# Substitutions in a minibinder against a biotin carboxyl carrier protein

The target was the acetyl-CoA carboxylase biotin carboxyl carrier protein subunit from an Ignavibacteriales bacterium.

Target sequence: MEELKEFYKVIIDDIPYEAKLTPKFLRRKKYSAPDTSKVTALIPGLIQEIYVRQGQQVKIGDKLLILEAMKMKNSIKASRDGIIKEVYVKPGSVVAKNEVLVEFQ

Starting binder sequence: SMAEEKAREEVVELLRDAKAFLERFIERSDDERMIYKMLRPMRNYLLEEVEEITEKYGLEIDENALDEIVDQVIERAAEKVKRKFQ

Backbone model:
Amino acid sequence: MEELKEFYKVIIDDIPYEAKLTPKFLRRKKYSAPDTSKVTALIPGLIQEIYVRQGQQVKIGDKLLILEAMKMKNSIKASRDGIIKEVYVKPGSVVAKNEVLVEFQ
Amino acid sequence: SMAEEKAREEVVELLRDAKAFLERFIERSDDERMIYKMLRPMRNYLLEEVEEITEKYGLEIDENALDEIVDQVIERAAEKVKRKFQ
């Protein structure tokens, strides 16, 4: 009970959130190497604008889309030169973390 | 401890940002179904981020307790959706 009060009782905008504590071991996550041909969402959000189409040639730094997420709207830019193979999203799309948004050939 | 205090601060900031985003998303959208589509990805993301915070500070925390806190944030957002579209 004391552990719940001290660590797992948080207040957000004057609203309390609570949970009971039980001990647990830390877990490690296994990560794979990034696939630079796929542009993914780093956090969940809403697609606001898309600036590219299938078959379009882009250069590093070109704007691809705007993702509205927690804290900020982000302009997602090309991390490489290339030709767009596929655009998987539309303005108004809800996307999850790691969802593929755009793919390069 | 200092580690626990810092972890708590990061969790509070994360959940505050999530709450604010969800409230804004609910306020702007006239599509009830689309709003519910955001809840599951946000829940999964928050669970991962809270776990990552605890690992960062070396804390042994019950996974169920973390789930309960995140679920309360999501449940309160779902309640707002119900009120808006009743």

All structures and effects on binding described here were computed by a prediction model, and none was measured in a laboratory.

## E68K

Binder E68, in helix 3, rested against target A19. Reversing its charge increased predicted affinity, and the mutant replaced the starting design as the baseline. The lysine only grazed target Y17, while the binder shifted and lost contacts, including the salt bridge from its D17 to target K71. The contacts did not explain the gain.

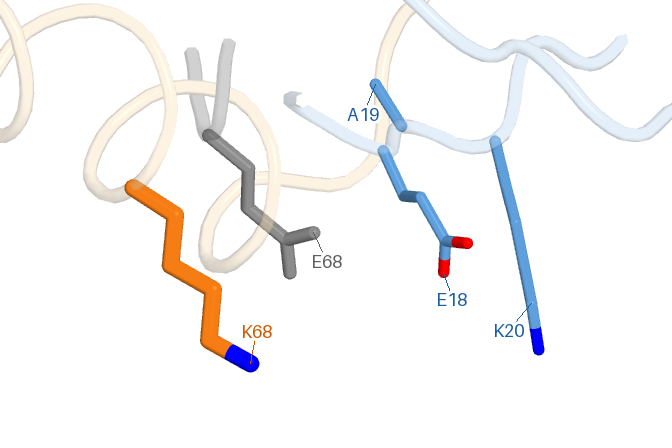
E68K near target E18, A19 and K20, with the old side chain in gray, the new one in orange and target residues in blue. In every panel, a dashed line is a polar contact in that particular model; the text counts only contacts that most of the models share.

## E9Q

Binder E9, in helix 1, had no stable contact with the target. Predicted affinity was essentially unchanged with glutamine, so the baseline was kept. Q9 also found no partner. The salt bridge between binder D17 and target K71 returned, apparently contributing little.

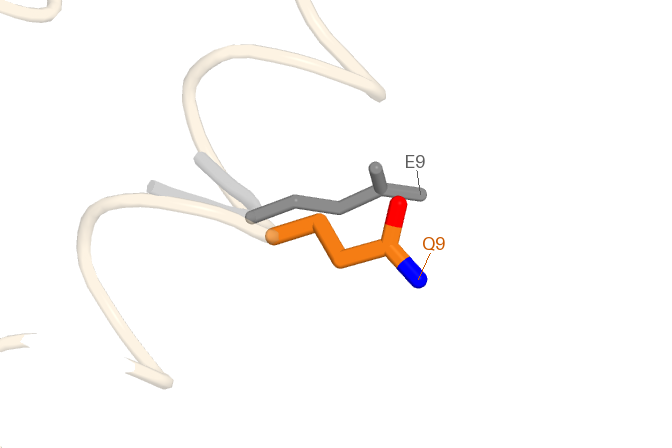
E9Q, with no target residue close enough to show.

## E13F+L15V+E55H

In the baseline, binder E13 and L15 in helix 1 lacked stable target contacts, and E55 in helix 2 brushed target K24 and R27. The combination decreased predicted affinity and was dropped. The pose moved, and none of the new side chains engaged the target. Weaker charge attraction or valine's poor helix propensity may have contributed, but the substitutions were not tested separately.

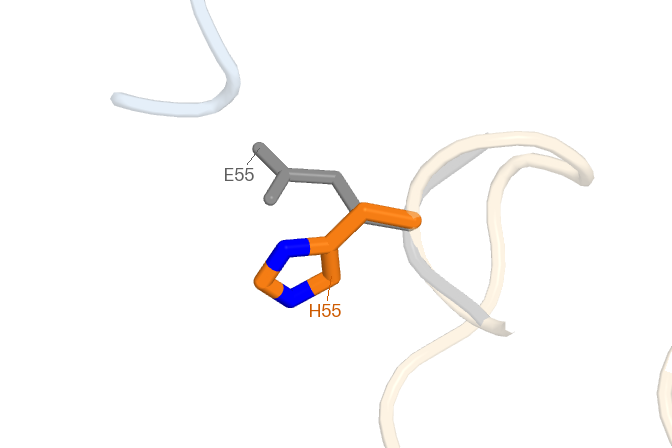
E55H, with the old binder overlaid on the new pose and no target residue in range.

## R76T

Binder R76, in helix 3, had no lasting target partner in the baseline. Threonine left predicted affinity about the same and was not retained. It made no stable contact either, suggesting that the position mattered little in this pose. Binder D17 again paired with target K71 without evident benefit.

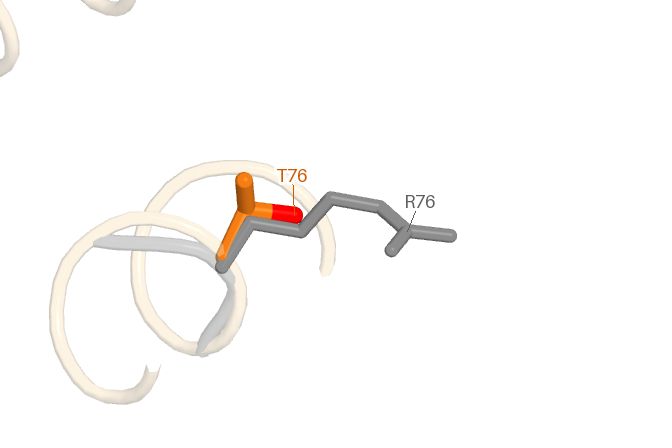
R76T, with the old binder overlaid on the new pose and no target residue nearby.

## I61Q+D62F

In binder helix 3, I61 lay against target L21, and D62 shared a backbone-to-backbone hydrogen bond with target K20. Predicted affinity increased, and both substitutions joined the baseline. In a shifted pose, F62 took over the packing against target L21, while Q61 skimmed target T22. An aromatic ring plausibly suited that leucine surface, although its effect was not isolated.

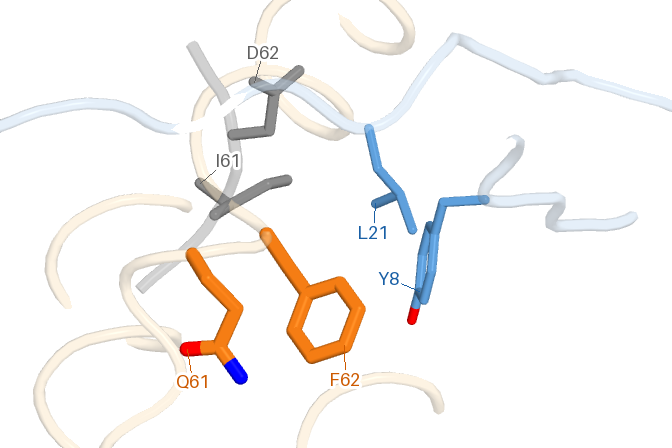
I61Q+D62F near target Y8 and L21, with the old binder overlaid on the new pose.

## V12I+P41V+Q72Y

Binder V12 (helix 1) contacted target V10, and binder P41 (helix 2) sat against target P44 and A96. Binder Q72 (helix 3) touched target Y17 and hydrogen-bonded to the backbone of target E18. Together the substitutions increased predicted affinity, giving a new baseline.

V41 kept the proline's partners, but the pose changed elsewhere. Binder I12 met target K5, binder V11 reached target Y8, and Y72 packed against target L4 and F7 while hydrogen-bonding to target E3. Engaging the target's N-terminal helix may have helped, as may removing a proline from helix 2. No single substitution could be credited.

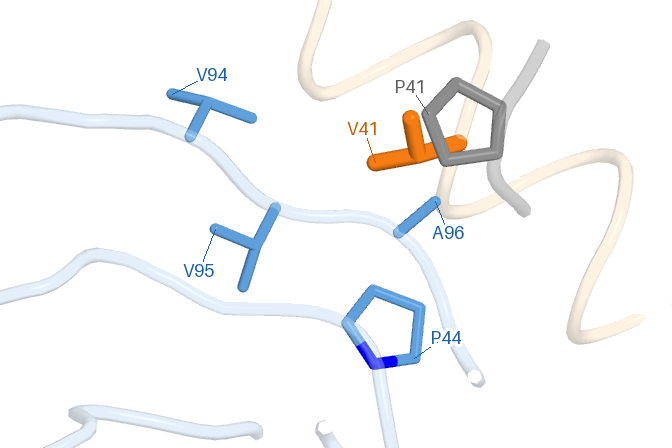
P41V beside target P44, V94, V95 and A96.

## R16K+F21Y+N64K

In binder helix 1, R16 touched target M1 near the like-charged K5, and F21 covered target E68, A69 and M70. Binder N64, in helix 3, grazed target K20 and T22. There was no appreciable change in predicted affinity, and the baseline stood. K16 still touched target M1, Y21 added a hydrogen bond to the backbone of target E68, and K64 had no stable partner. The conservative helix 1 substitutions probably preserved most of the packing.

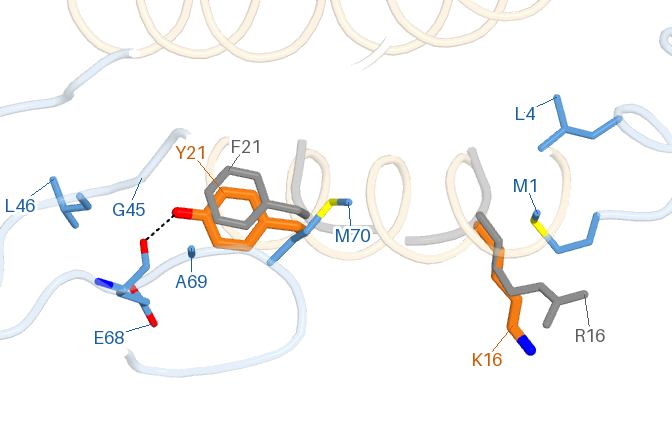
R16K and F21Y with target residues including M1, L4, E68, A69 and M70.

## M38Y

Binder M38, in helix 2, nestled against G45 and V94 in the target's strands. Tyrosine sharply decreased predicted affinity and was rejected. The ring kept both partners and added target P44, but binder K37 lost its hydrogen bond to the backbone of target V94. Binder E48 also lost its salt bridge to target K97, and binder I12 its contact with target K5. The rigid ring probably fitted less well than flexible methionine, disturbing the surrounding interface.

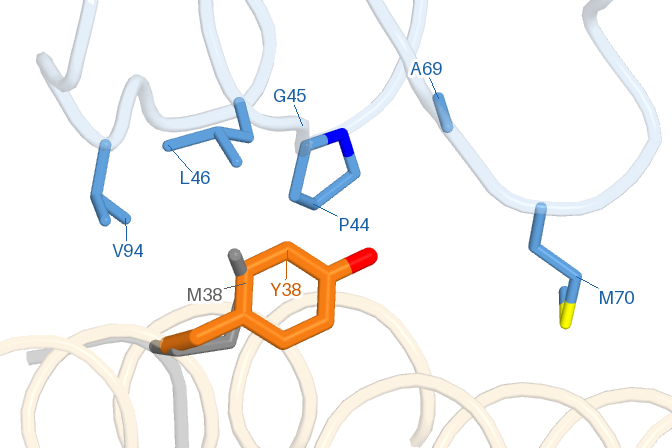
M38Y among target P44, G45, L46, A69, M70 and V94.

## E4R

Binder E4, early in helix 1, made marginal contact with target Y8. Predicted affinity stayed level with arginine, which was not adopted. R4 hydrogen-bonded to the backbone of target I15, while binder A65 lost its packing on that residue, so the changes may have cancelled.

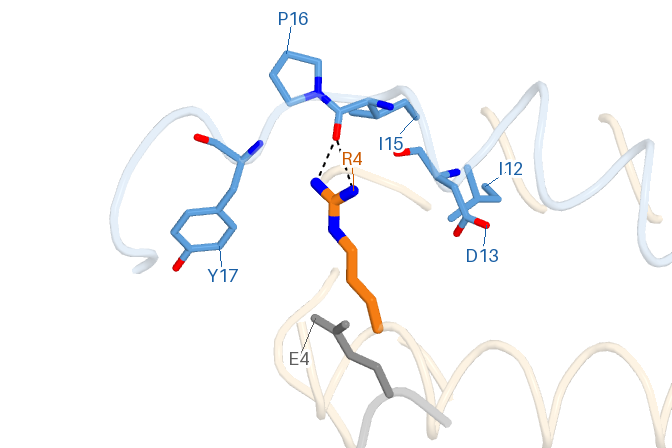
E4R near target I12, D13, I15, P16 and Y17.

## Q61I

Binder Q61, in helix 3, lightly touched target I15. Restoring isoleucine made little difference to predicted affinity, and glutamine was kept. I61 had no stable partner, and binder F62, A65 and L66 lost packing on target I12, I15 and Y8, respectively. Neither these contacts nor the glutamine appeared essential.

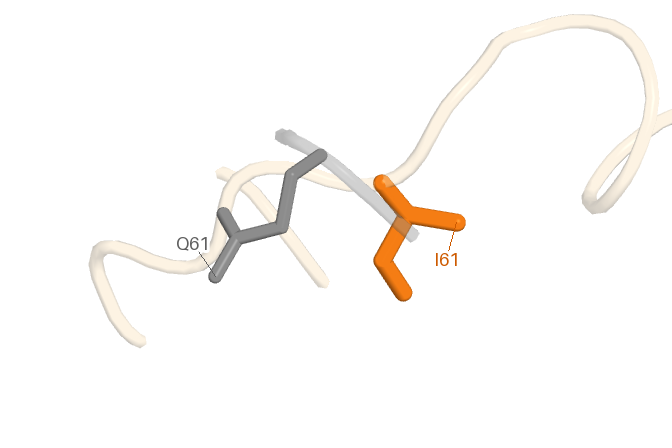
Q61I, with the old binder overlaid on the new pose and no target residue in range.

## R16K+Q61I

This mutant paired the same reversion with replacement of binder R16, which lay on target M1 near K5. Predicted affinity again held steady, leaving the baseline in place. K16 only brushed target M1 and L4, I61 reached target I12, and the same helix 3 contacts disappeared. Both positions seemed tolerant of these exchanges.

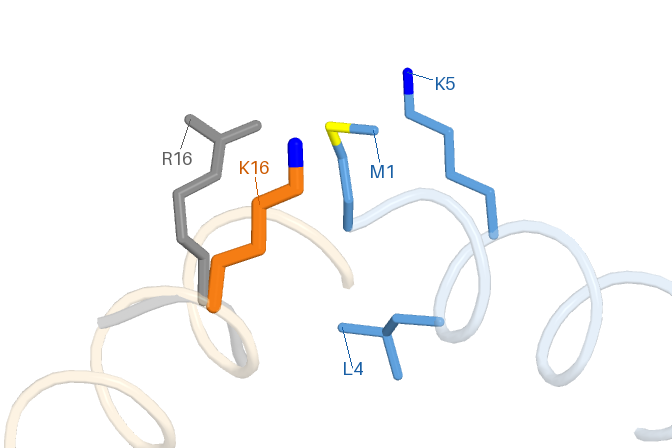
R16K beside target M1, L4 and K5.

## A7I+E48W+Y72W

Binder A7 (helix 1) grazed target Y8, binder E48 (helix 2) formed a salt bridge with target K97, and binder Y72 (helix 3) engaged target E3, L4 and F7. A large decrease in predicted affinity followed, and the mutant was discarded. It could not be placed reliably on the target, so its contacts were unknown. Crowding by larger side chains, or removal of the carboxylate or tyrosine hydroxyl, could have been responsible.

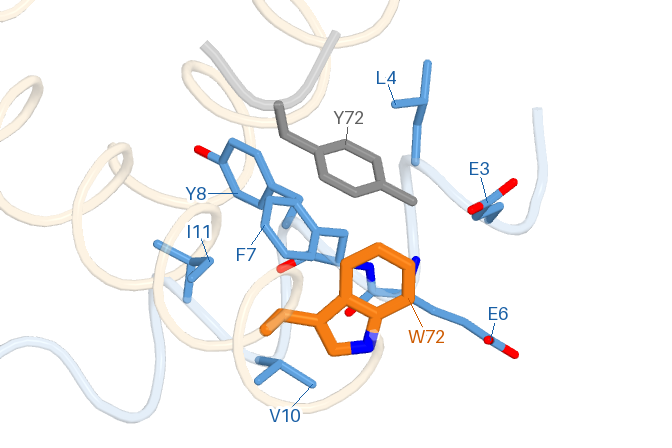
Y72W overlaid on the baseline pose, near target residues including E3, L4, F7 and Y8.

## F21Y

Binder F21, the helix 1 ring over target E68, A69 and M70, was now substituted alone. Predicted affinity hardly moved, and phenylalanine stayed. Tyrosine retained those partners and hydrogen-bonded to the backbone of target E68. That bond may only have repaid the cost of removing water from the hydroxyl.

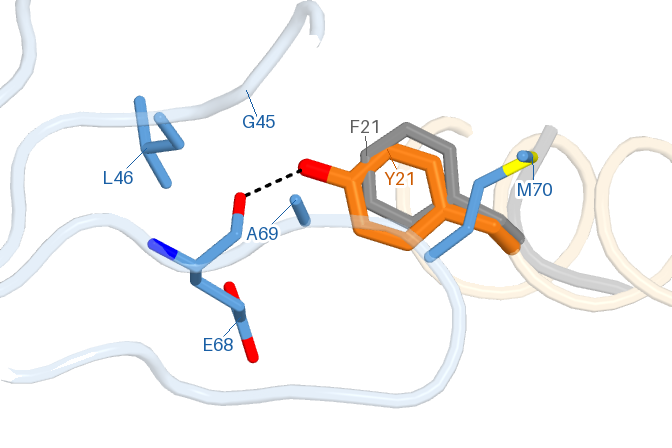
F21Y with target G45, L46, E68, A69 and M70.

## A18E

Binder A18, in helix 1, was just within reach of target M70. With glutamate, predicted affinity decreased steeply, so alanine was retained. No reliable pose emerged. A longer, charged side chain was probably hard to accommodate beside this methionine, which binder F21, M42 and Y45 surrounded in the baseline.

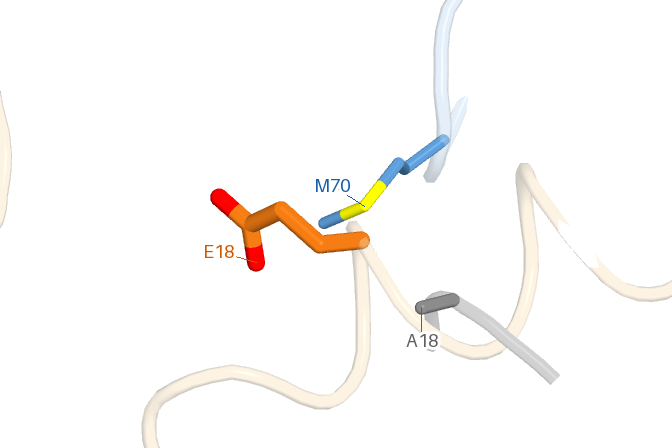
A18E overlaid on the baseline pose beside target M70.

## A7F+E13I+M38N

In binder helix 1, A7 skimmed target Y8 and E13 had no stable partner. In helix 2, M38 lay against target G45 and V94. The substitutions greatly decreased predicted affinity and were not carried forward. The pose was too uncertain to assign contacts. Short, polar asparagine may have failed to replace methionine's packing, or F7 may have crowded the target, but the effects could not be separated.

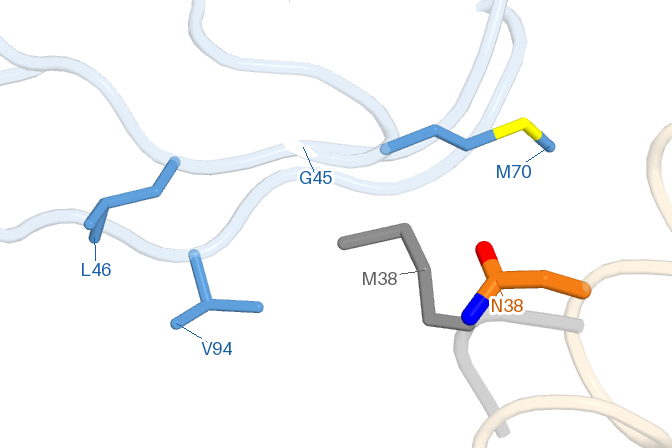
M38N with target G45, L46, M70 and V94.

## R28E+K68Y

Binder R28, in helix 1, formed a salt bridge with target E68, while binder K68, in helix 3, brushed target F7. Predicted affinity decreased, and the baseline was kept. Y68 packed against target F7 and I11, but E28 had no stable contact. Losing the salt bridge plausibly outweighed the added packing, although neither substitution was tested alone.

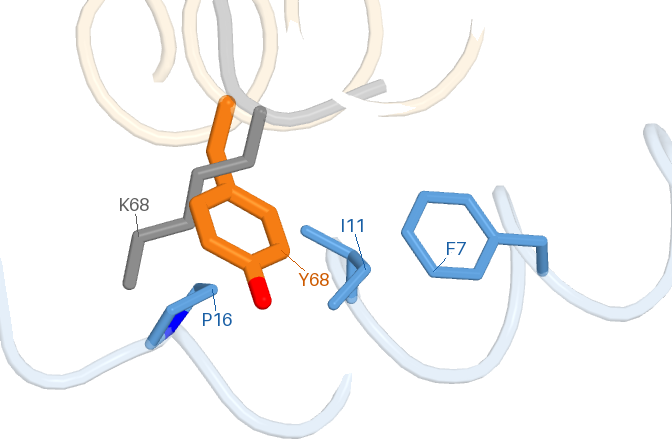
K68Y near target F7, I11 and P16.

## E68K+I61Q+D62F+V12I+P41V+Q72Y

The best design carried these six substitutions. Its predicted affinity had increased greatly over the start, and its interface was modelled with confidence.

Final binder sequence: SMAEEKAREEVIELLRDAKAFLERFIERSDDERMIYKMLRVMRNYLLEEVEEITEKYGLEQFENALDKIVDYVIERAAEKVKRKFQ

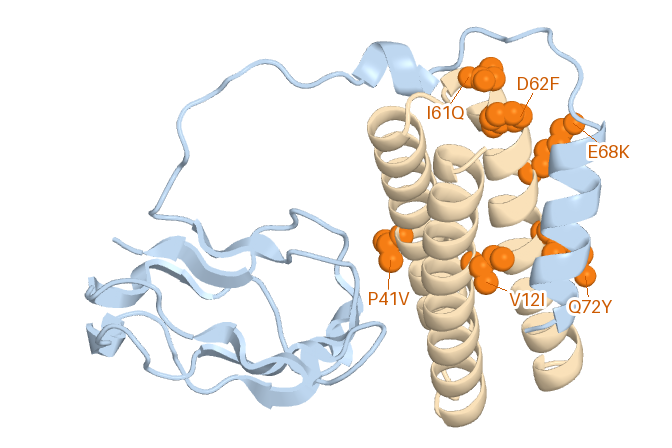
The final complex, with the target in pale blue, the binder in pale orange and substituted side chains as orange spheres.

The predictions favored a largely hydrophobic face over the target's I43–L46, M70 and V94–A96 patch. The binder supplied it through aromatic F21, F25 and Y45 and nonpolar M34, M38, V41 and M42, with tyrosine also tolerated at position 21. Complementary charges accompanied this packing, pairing binder R28 with target E68 and binder E48 with target K97. A second set of nonpolar and aromatic binder residues, including V11, I12, F62, L66, I69 and Y72, covered the target's N-terminal region. Many of these positions were never varied, so their roles rested on modelled contacts alone.

The predictions most clearly disfavored glutamate at binder position 18 and tyrosine at 38, pointing to a small residue at the first and a flexible hydrophobic one at the second. Combined substitutions gave less certain warnings against enlarging binder A7 or giving up either salt bridge. Extra hydrogen bonds from binder positions 4 and 21 brought no predicted gain.